# Designing a minibinder against a MOSC domain-containing protein

The site on this alphaproteobacterial MOSC domain-containing protein poses a problem of mixed chemistry. Its strands expose methionine, leucine and alanine side chains near charged and polar ones, so a binder has to cover a greasy surface while accommodating groups that prefer water. Nothing here is measured: every structure and every effect on binding is a prediction.

Target sequence: MRVERITRYPVKGLTGELMDVVDIAAGDGLPHDRRFAFAQGDSPFDPAAPAWMQKRHFACLMANAGIAAIRSAYDPVTGMLLLMAPGFPHLAVDLALPGDRDRAAAWMTAYLGPEARGSLRLAEAPGHAFTDIAAKAVSIIGLSSVKALSEKVGMELDPVRFRANILFSGAAPFAELGWVGREFLVGGTRMKIFKRTQRCPATEVNPETAERDAKPQKWLRDHYGHADMGVYAEVLEGGRIAVGDAMEPVQAELLG

Starting binder, 63 residues: MKIFEKLIDVVKEFGKDHGLDEEVEKVIKKYEEKKKKAKNSEEKKEVFIELFEYYEELKKRNQ

This is the structural model for those sequences.
Amino acid sequence: MRVERITRYPVKGLTGELMDVVDIAAGDGLPHDRRFAFAQGDSPFDPAAPAWMQKRHFACLMANAGIAAIRSAYDPVTGMLLLMAPGFPHLAVDLALPGDRDRAAAWMTAYLGPEARGSLRLAEAPGHAFTDIAAKAVSIIGLSSVKALSEKVGMELDPVRFRANILFSGAAPFAELGWVGREFLVGGTRMKIFKRTQRCPATEVNPETAERDAKPQKWLRDHYGHADMGVYAEVLEGGRIAVGDAMEPVQAELLG
Amino acid sequence: MKIFEKLIDVVKEFGKDHGLDEEVEKVIKKYEEKKKKAKNSEEKKEVFIELFEYYEELKKRNQ
Repeated sequence: MRVERITRYPVKGLTGELMDVVDIAAGDGLPHDRRFAFAQGDSPFDPAAPAWMQKRHFACLMANAGIAAIRSAYDPVTGMLLLMAPGFPHLAVDLALPGDRDRAAAWMTAYLGPEARGSLRLAEAPGHAFTDIAAKAVSIIGLSSVKALSEKVGMELDPVRFRANILFSGAAPFAELGWVGREFLVGGTRMKIFKRTQRCPATEVNPETAERDAKPQKWLRDHYGHADMGVYAEVLEGGRIAVGDAMEPVQAELLG
Repeated sequence: MKIFEKLIDVVKEFGKDHGLDEEVEKVIKKYEEKKKKAKNSEEKKEVFIELFEYYEELKKRNQ
């Protein structure tokens, strides 16, 4: 099995960043993964006391398909965020500046239009990630699993719909769903698979057109009896992962 | 900087779509050299902001 693609998503619901290589710490997700989110105006999120919250408190693909049309990039070295959308003013802001965070939030409020609940705020807190589950994890999907669903429904599904951190090759379709409780060497890291990823209506959104043109949750149920695509892993031992690296099961007695 | 490369791609695409390839190539070469000479995050930020301002003015001129 081989790592084929590494992606982080600096802002919840927005454009992923392809990475050739990543260094990841034990107990964490990918660096800067879901580091920011646009909190709806009625969100109780408090950066001074960060706690995990359901995606409805933030701009998200499940509720706000139009954010898939935003092309964004975040640079942690400079602190710059670029926001671009067809037919909408482009914005470049320095997220180290509170005034520029307000400009980004105002931009998103205007972009959401009627879907905005009040004025949005750009949310970030040290050590906090705006993930879909309350755990810091690496999301992993086998490419054969996406291909199998695509073939079953007669529609080519872009794996980007599922917003995984790691896409891998070399396993049978849906083999990773049987790995819960098992440990893997993933490049230079050691990870434990702890949960299957149940998909939601966010996966209906086409990542290029922002249209809800598919029903992967329904199709998974119809054809496979479950609504799962991919798994979550906890990083037990940190290290480096590069595209092309091996992904191998671990036996505790063999490492012993 | 992946953000800089993304902005360059956007500016190049605009130039191609509007028959401005020659102007855009010259400007991009200028900013690529400025990026190479940038010594810290503040200088890299300035290069990015200047290229973004160029792109915004380019759009205004060709609206």

The binder meets the target mainly through helices 1 and 3. In helix 1, Ile3 lies against the target's Ala73, Asp75, Met80, Leu81 and Leu82. In helix 3, Phe48 and Phe52 rest on the surface around the target's Leu82 and Ala92. All mutations are in the binder, and each mutant is compared with the baseline, the best design up to that point.

## Glu56→Tyr

Glu56→Tyr is predicted to lower affinity sharply. Binder Glu56, in helix 3, only grazes the target's His90, and with tyrosine there the complex has no reliable modelled arrangement. The ring may be hard to accommodate, but no contacts are available to confirm this. The starting design remains the baseline.

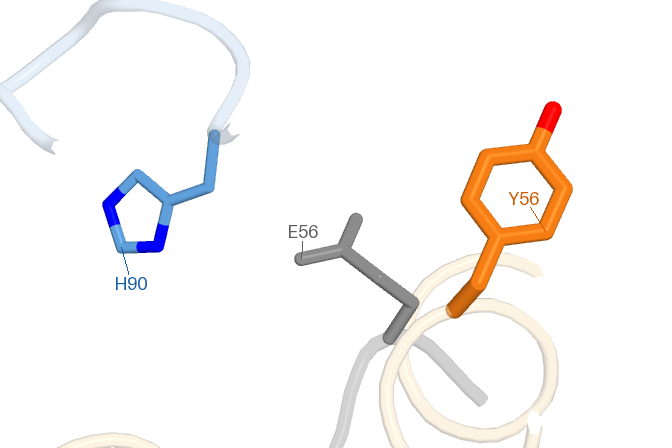
Glu56→Tyr beside target His90, with the old side chain gray, the new one orange and target residues blue. Dashes in these pictures mark polar contacts in a single prediction; only those that persist from model to model count as bonds in the text.

## Lys6→Leu

What Lys6→Leu does, basically, is boost predicted binding by a large margin. The helix 1 lysine rests on the target's Ala73, whereas leucine settles against Arg71, Ser72 and Leu82. An uncharged, greasy side chain probably suits Leu82 and avoids bringing a positive charge near Arg71. Elsewhere, binder Glu13 gains a salt bridge to target Arg71, and binder Lys2 meets target Glu17. This mutant becomes the baseline.

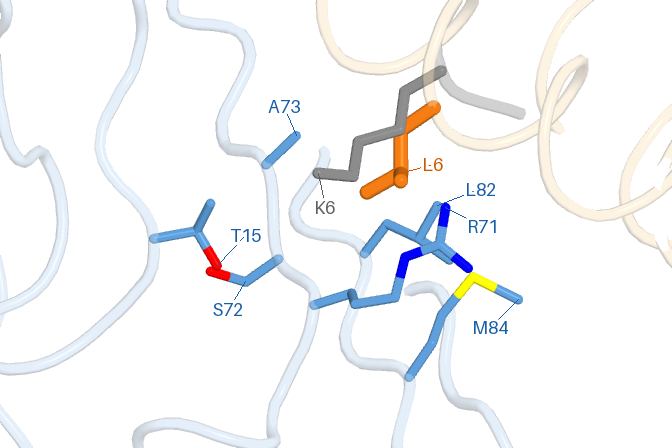
Lys6→Leu with target Arg71, Ser72, Ala73 and Leu82.

## Leu7→Ile and Tyr55→Trp

Predicted binding after Leu7→Ile and Tyr55→Trp is essentially unchanged. Either side chain at position 7 just brushes the target's Leu82. In helix 3, tryptophan keeps tyrosine's contact with target His90 and adds a hydrogen bond to it. The binder's N-terminus also gains polar contacts with target Gly16 and Glu17. These additions bring no net gain, and neither mutation is kept.

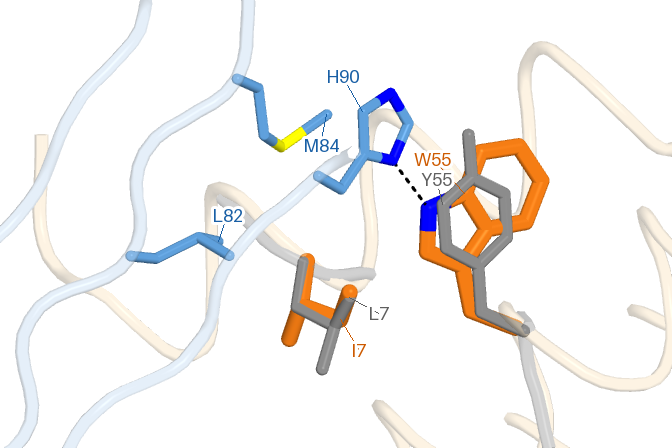
Leu7→Ile and Tyr55→Trp with target Leu82, Met84 and His90.

## Glu56→Met

Glu56→Met comes out as affinity-preserving in the prediction. Methionine skims the target's His90 just as glutamate does. The negative charge therefore seems dispensable, and its loss alone is unlikely to explain the tyrosine result. The baseline keeps Glu56.

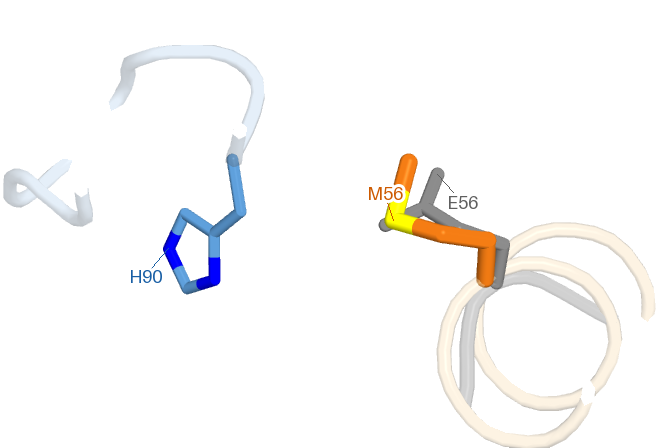
Glu56→Met beside target His90.

## Leu6→Met and Tyr55→Lys

Together, Leu6→Met and Tyr55→Lys leave predicted binding about as it was. Methionine retains leucine's contacts and also reaches the target's Ala73 and Met84, consistent with a pocket that accepts either nonpolar chain. Lys55 lies against target His90 and hydrogen-bonds to it. Offsetting effects cannot be excluded, and the pair is set aside.

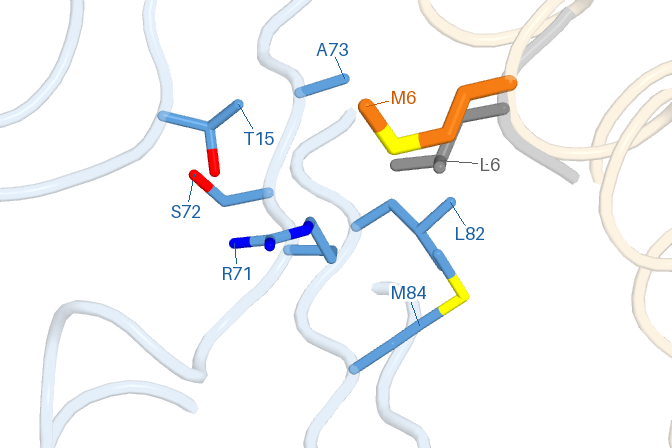
Leu6→Met with target Arg71, Ser72, Ala73, Leu82 and Met84.

## Lys2→Tyr

After Lys2→Tyr, computed binding is much the same. Lys2, in the binder's N-terminal loop, leans on the target's Glu17. Tyrosine does too, while also touching Ala73 and hydrogen-bonding to the Gly16 backbone. Contacts from this loop may simply be worth little. Lys2 stays.

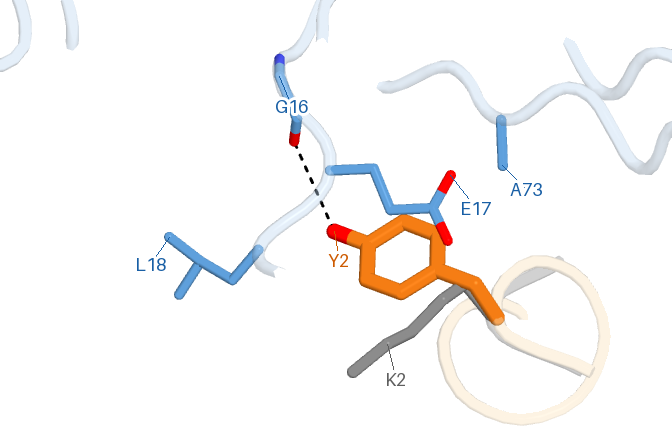
Lys2→Tyr with target Gly16, Glu17, Leu18 and Ala73.

## Glu13→Lys

Glu13→Lys is predicted to preserve affinity. The charge reversal in helix 1 removes the salt bridge to the target's Arg71, and lysine finds no lasting partner. Binder Lys2 meanwhile pairs with target Glu17. That may compensate, or the Arg71 bridge may contribute little. The baseline is unchanged.

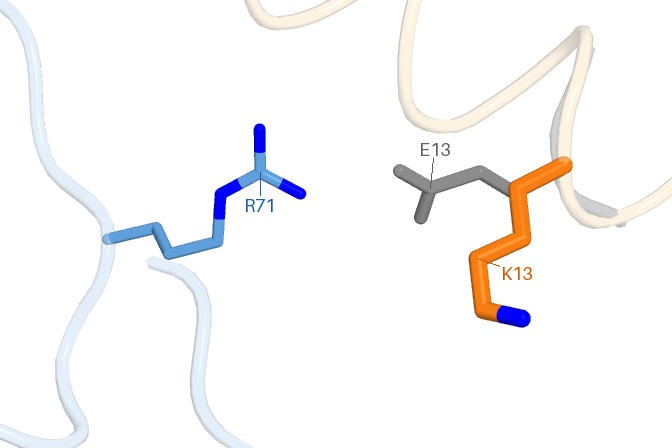
Glu13→Lys near target Arg71.

## Val10→Leu and Glu13→Gln

What Val10→Leu and Glu13→Gln do is leave modelled binding roughly level. Val10, in helix 1, sits against the target's Met84, and the longer leucine extends to His90 as well. Glutamine gives up the Arg71 salt bridge, and binder Lys2 loses touch with target Glu17. The bridge again looks optional, and neither mutation is carried forward.

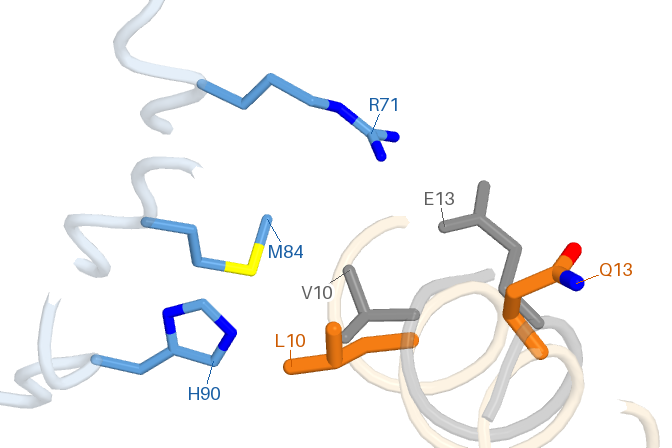
Val10→Leu and Glu13→Gln with target Arg71, Met84 and His90.

## Lys45→Ile and Lys59→Ser

Predicted binding after Lys45→Ile and Lys59→Ser is greatly reduced. In helix 3, Lys45 runs along the target's Thr78 and Met80 and forms a salt bridge with Asp94. Isoleucine keeps the Thr78 and Met80 contacts but loses Asp94. Ser59 drops a faint contact with target His90, binder Ser41 leaves target Val77, and binder Leu6 gains target Ala73. The lost salt bridge is the likeliest cause, though this pair cannot isolate it. Both lysines stay.

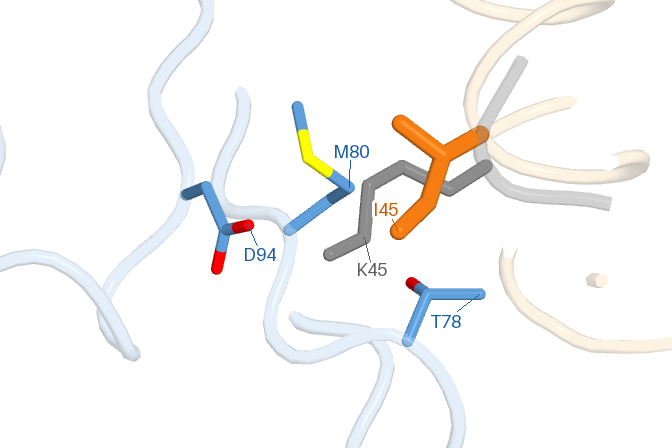
Lys45→Ile with target Thr78, Met80 and Asp94.

## Ser41→Ala and Tyr55→Phe

The mutant with Ser41→Ala and Tyr55→Phe is predicted to have higher affinity. Both helix 3 positions keep their target partners, Val77 for residue 41 and His90 for residue 55. Each mutation removes a hydroxyl, which may make the surface cheaper to bury, and alanine also favors a helix. The contacts do not show which matters. Both enter the baseline.

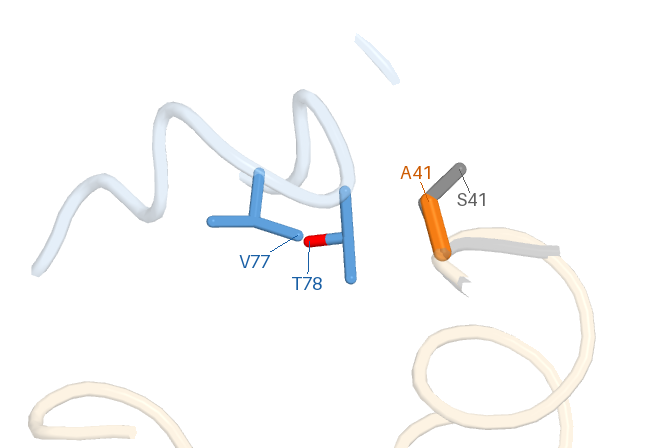
Ser41→Ala with target Val77 and Thr78.

## Glu56→Met, revisited

On the updated baseline, Glu56→Met again leaves predicted binding as it was. Like glutamate, methionine makes only glancing contact with the target's His90. Binder Lys59 moves against that histidine to no evident benefit, and Glu56 is retained.

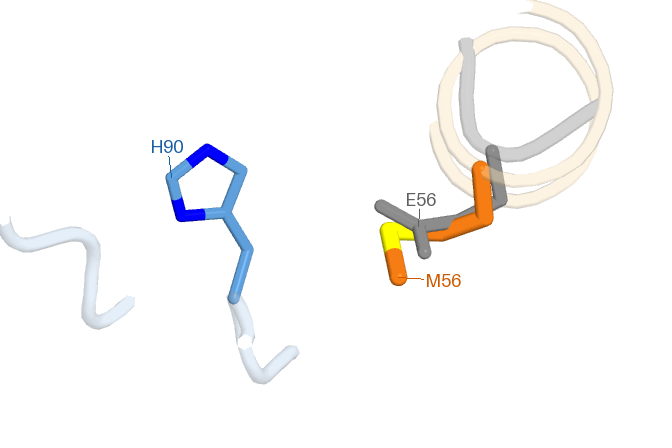
Glu56→Met next to target His90.

## Leu6→Lys

After the reversion Leu6→Lys, predicted binding is reduced. Leucine in this baseline touches the target's Arg71, Ser72, Leu82 and Met84, while lysine falls back to Ala73 alone. This supports the inference that nonpolar packing here strengthens the modelled complex. Leu6 stays.

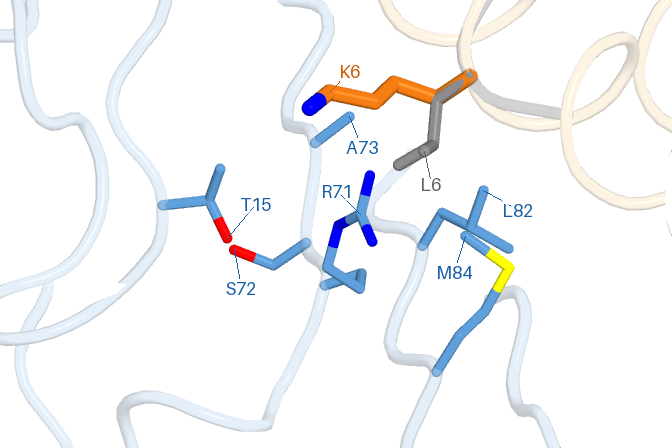
Leu6→Lys with target Arg71, Ser72, Ala73, Leu82 and Met84.

## Glu57→Ala

Glu57→Ala registers as affinity-preserving in the prediction. Neither side chain at this helix 3 position makes sustained contact with the target, so there is little to gain or lose. The mutation is not adopted.

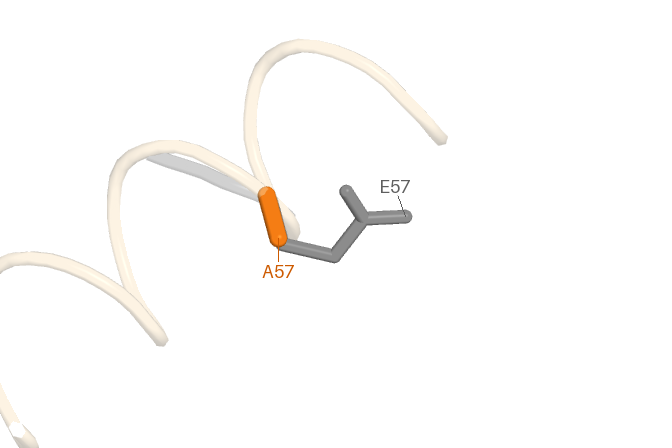
Glu57→Ala, with no target residue close enough to be drawn.

## Lys2→Arg and Phe48→Leu

Lys2→Arg and Phe48→Leu do little to expected binding. Arginine rests on the target's Glu17 as lysine does. Leu48 keeps target Met80 but no longer reaches Leu82 or Ala92. A smaller nonpolar residue thus seems tolerable, at least alongside Arg2. The baseline stands.

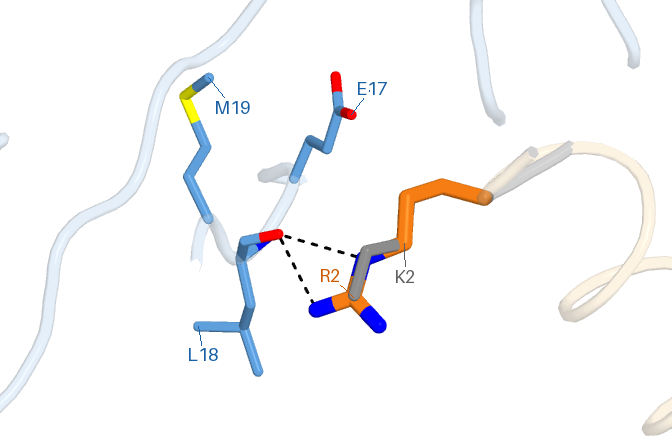
Lys2→Arg with target Glu17, Leu18 and Met19.

## Lys2→Asn

Predicted binding after Lys2→Asn is about the same. Asparagine trades lysine's contact with the target's Glu17 for a light touch on Glu17 and Ala73. Position 2 appears to need neither charge nor bulk, and lysine is kept.

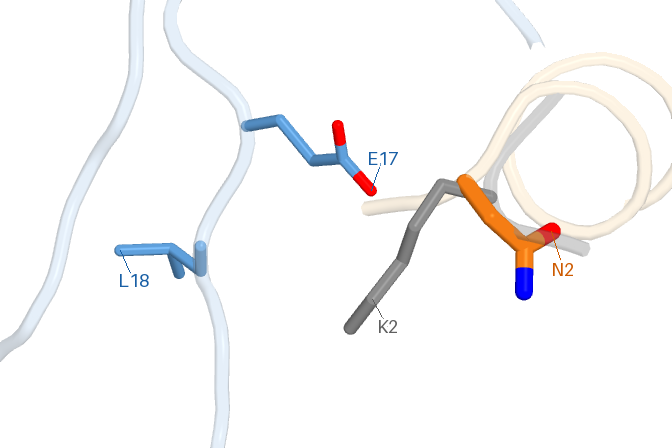
Lys2→Asn with target Glu17 and Leu18.

## Val10→Gly

Val10→Gly is predicted to enhance affinity. Glycine gives up most of valine's contact with the target's Met84, while binder Leu6 gains target Ala73. Binder Lys2 forms a salt bridge with target Glu17, though it also nears the like-charged Arg8. Helix 1 may seat differently without the side chain, but similar contacts appear in mutants with no gain, so the explanation is uncertain. This mutant becomes the baseline.

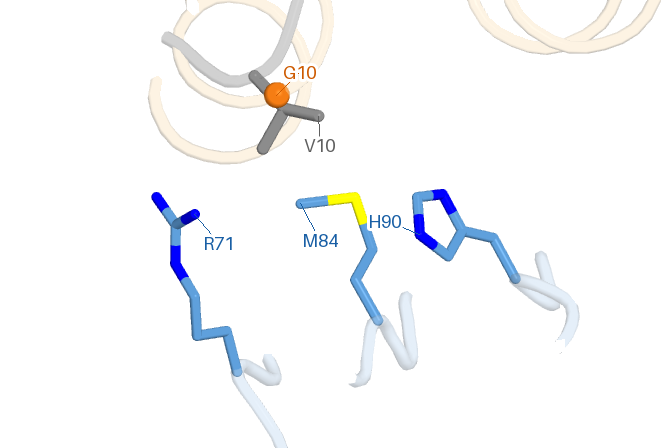
Val10→Gly with target Arg71, Met84 and His90.

## Lys45→Leu

What Lys45→Leu does is cut predicted binding severely. Lysine spans the target's Thr78, Met80 and Asp94, and with leucine no dependable bound structure emerges. This single mutation isolates position 45. Together with the isoleucine mutant, it suggests that a greasy chain cannot replace the charge that pairs with Asp94. Lys45 stays.

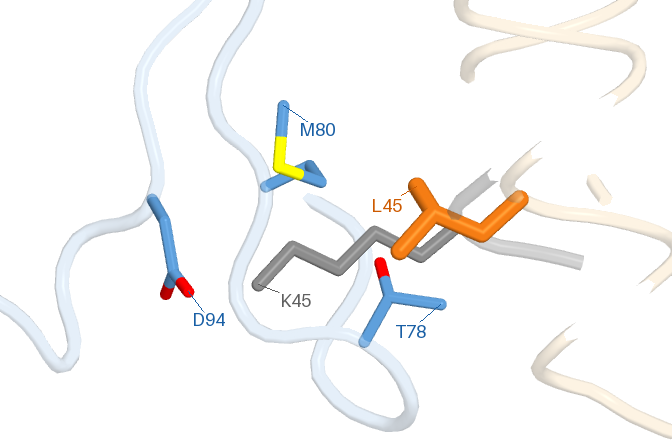
Lys45→Leu with target Thr78, Met80 and Asp94.

## The resulting design

The best design carries Lys6→Leu, Val10→Gly, Ser41→Ala and Tyr55→Phe. It is predicted to bind far better than the starting design, and its interface is modelled with confidence.

Final sequence: MKIFELLIDGVKEFGKDHGLDEEVEKVIKKYEEKKKKAKNAEEKKEVFIELFEYFEELKKRNQ

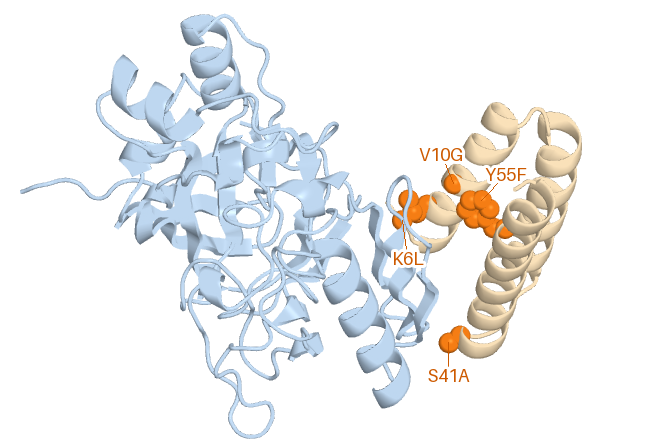
The final complex, with the target pale blue, the binder pale orange and side chains that differ from the start shown as orange spheres.

## What this target wants

The predictions favor a nonpolar core with a well-placed positive charge. Binder Ile3, Leu6, Phe48, Ile49 and Phe52 cover the target's strands around Met80 and Leu82, although Ile3, Ile49 and Phe52 are untested by mutation. Position 6 suits leucine, and apparently methionine, better than lysine. Position 45 calls for lysine, with its long chain over target Thr78 and Met80 and its charge at Asp94.

Around that core, the predictions favor glycine at position 10 and the combination of Ala41 against target Val77 and Phe55 against target His90. Positions 2, 13 and 57 are permissive, and extra hydrogen bonds from positions 2 and 55 bring no evident gain. The choices to avoid are lysine at position 6, a branched nonpolar residue at 45 and tyrosine at 56.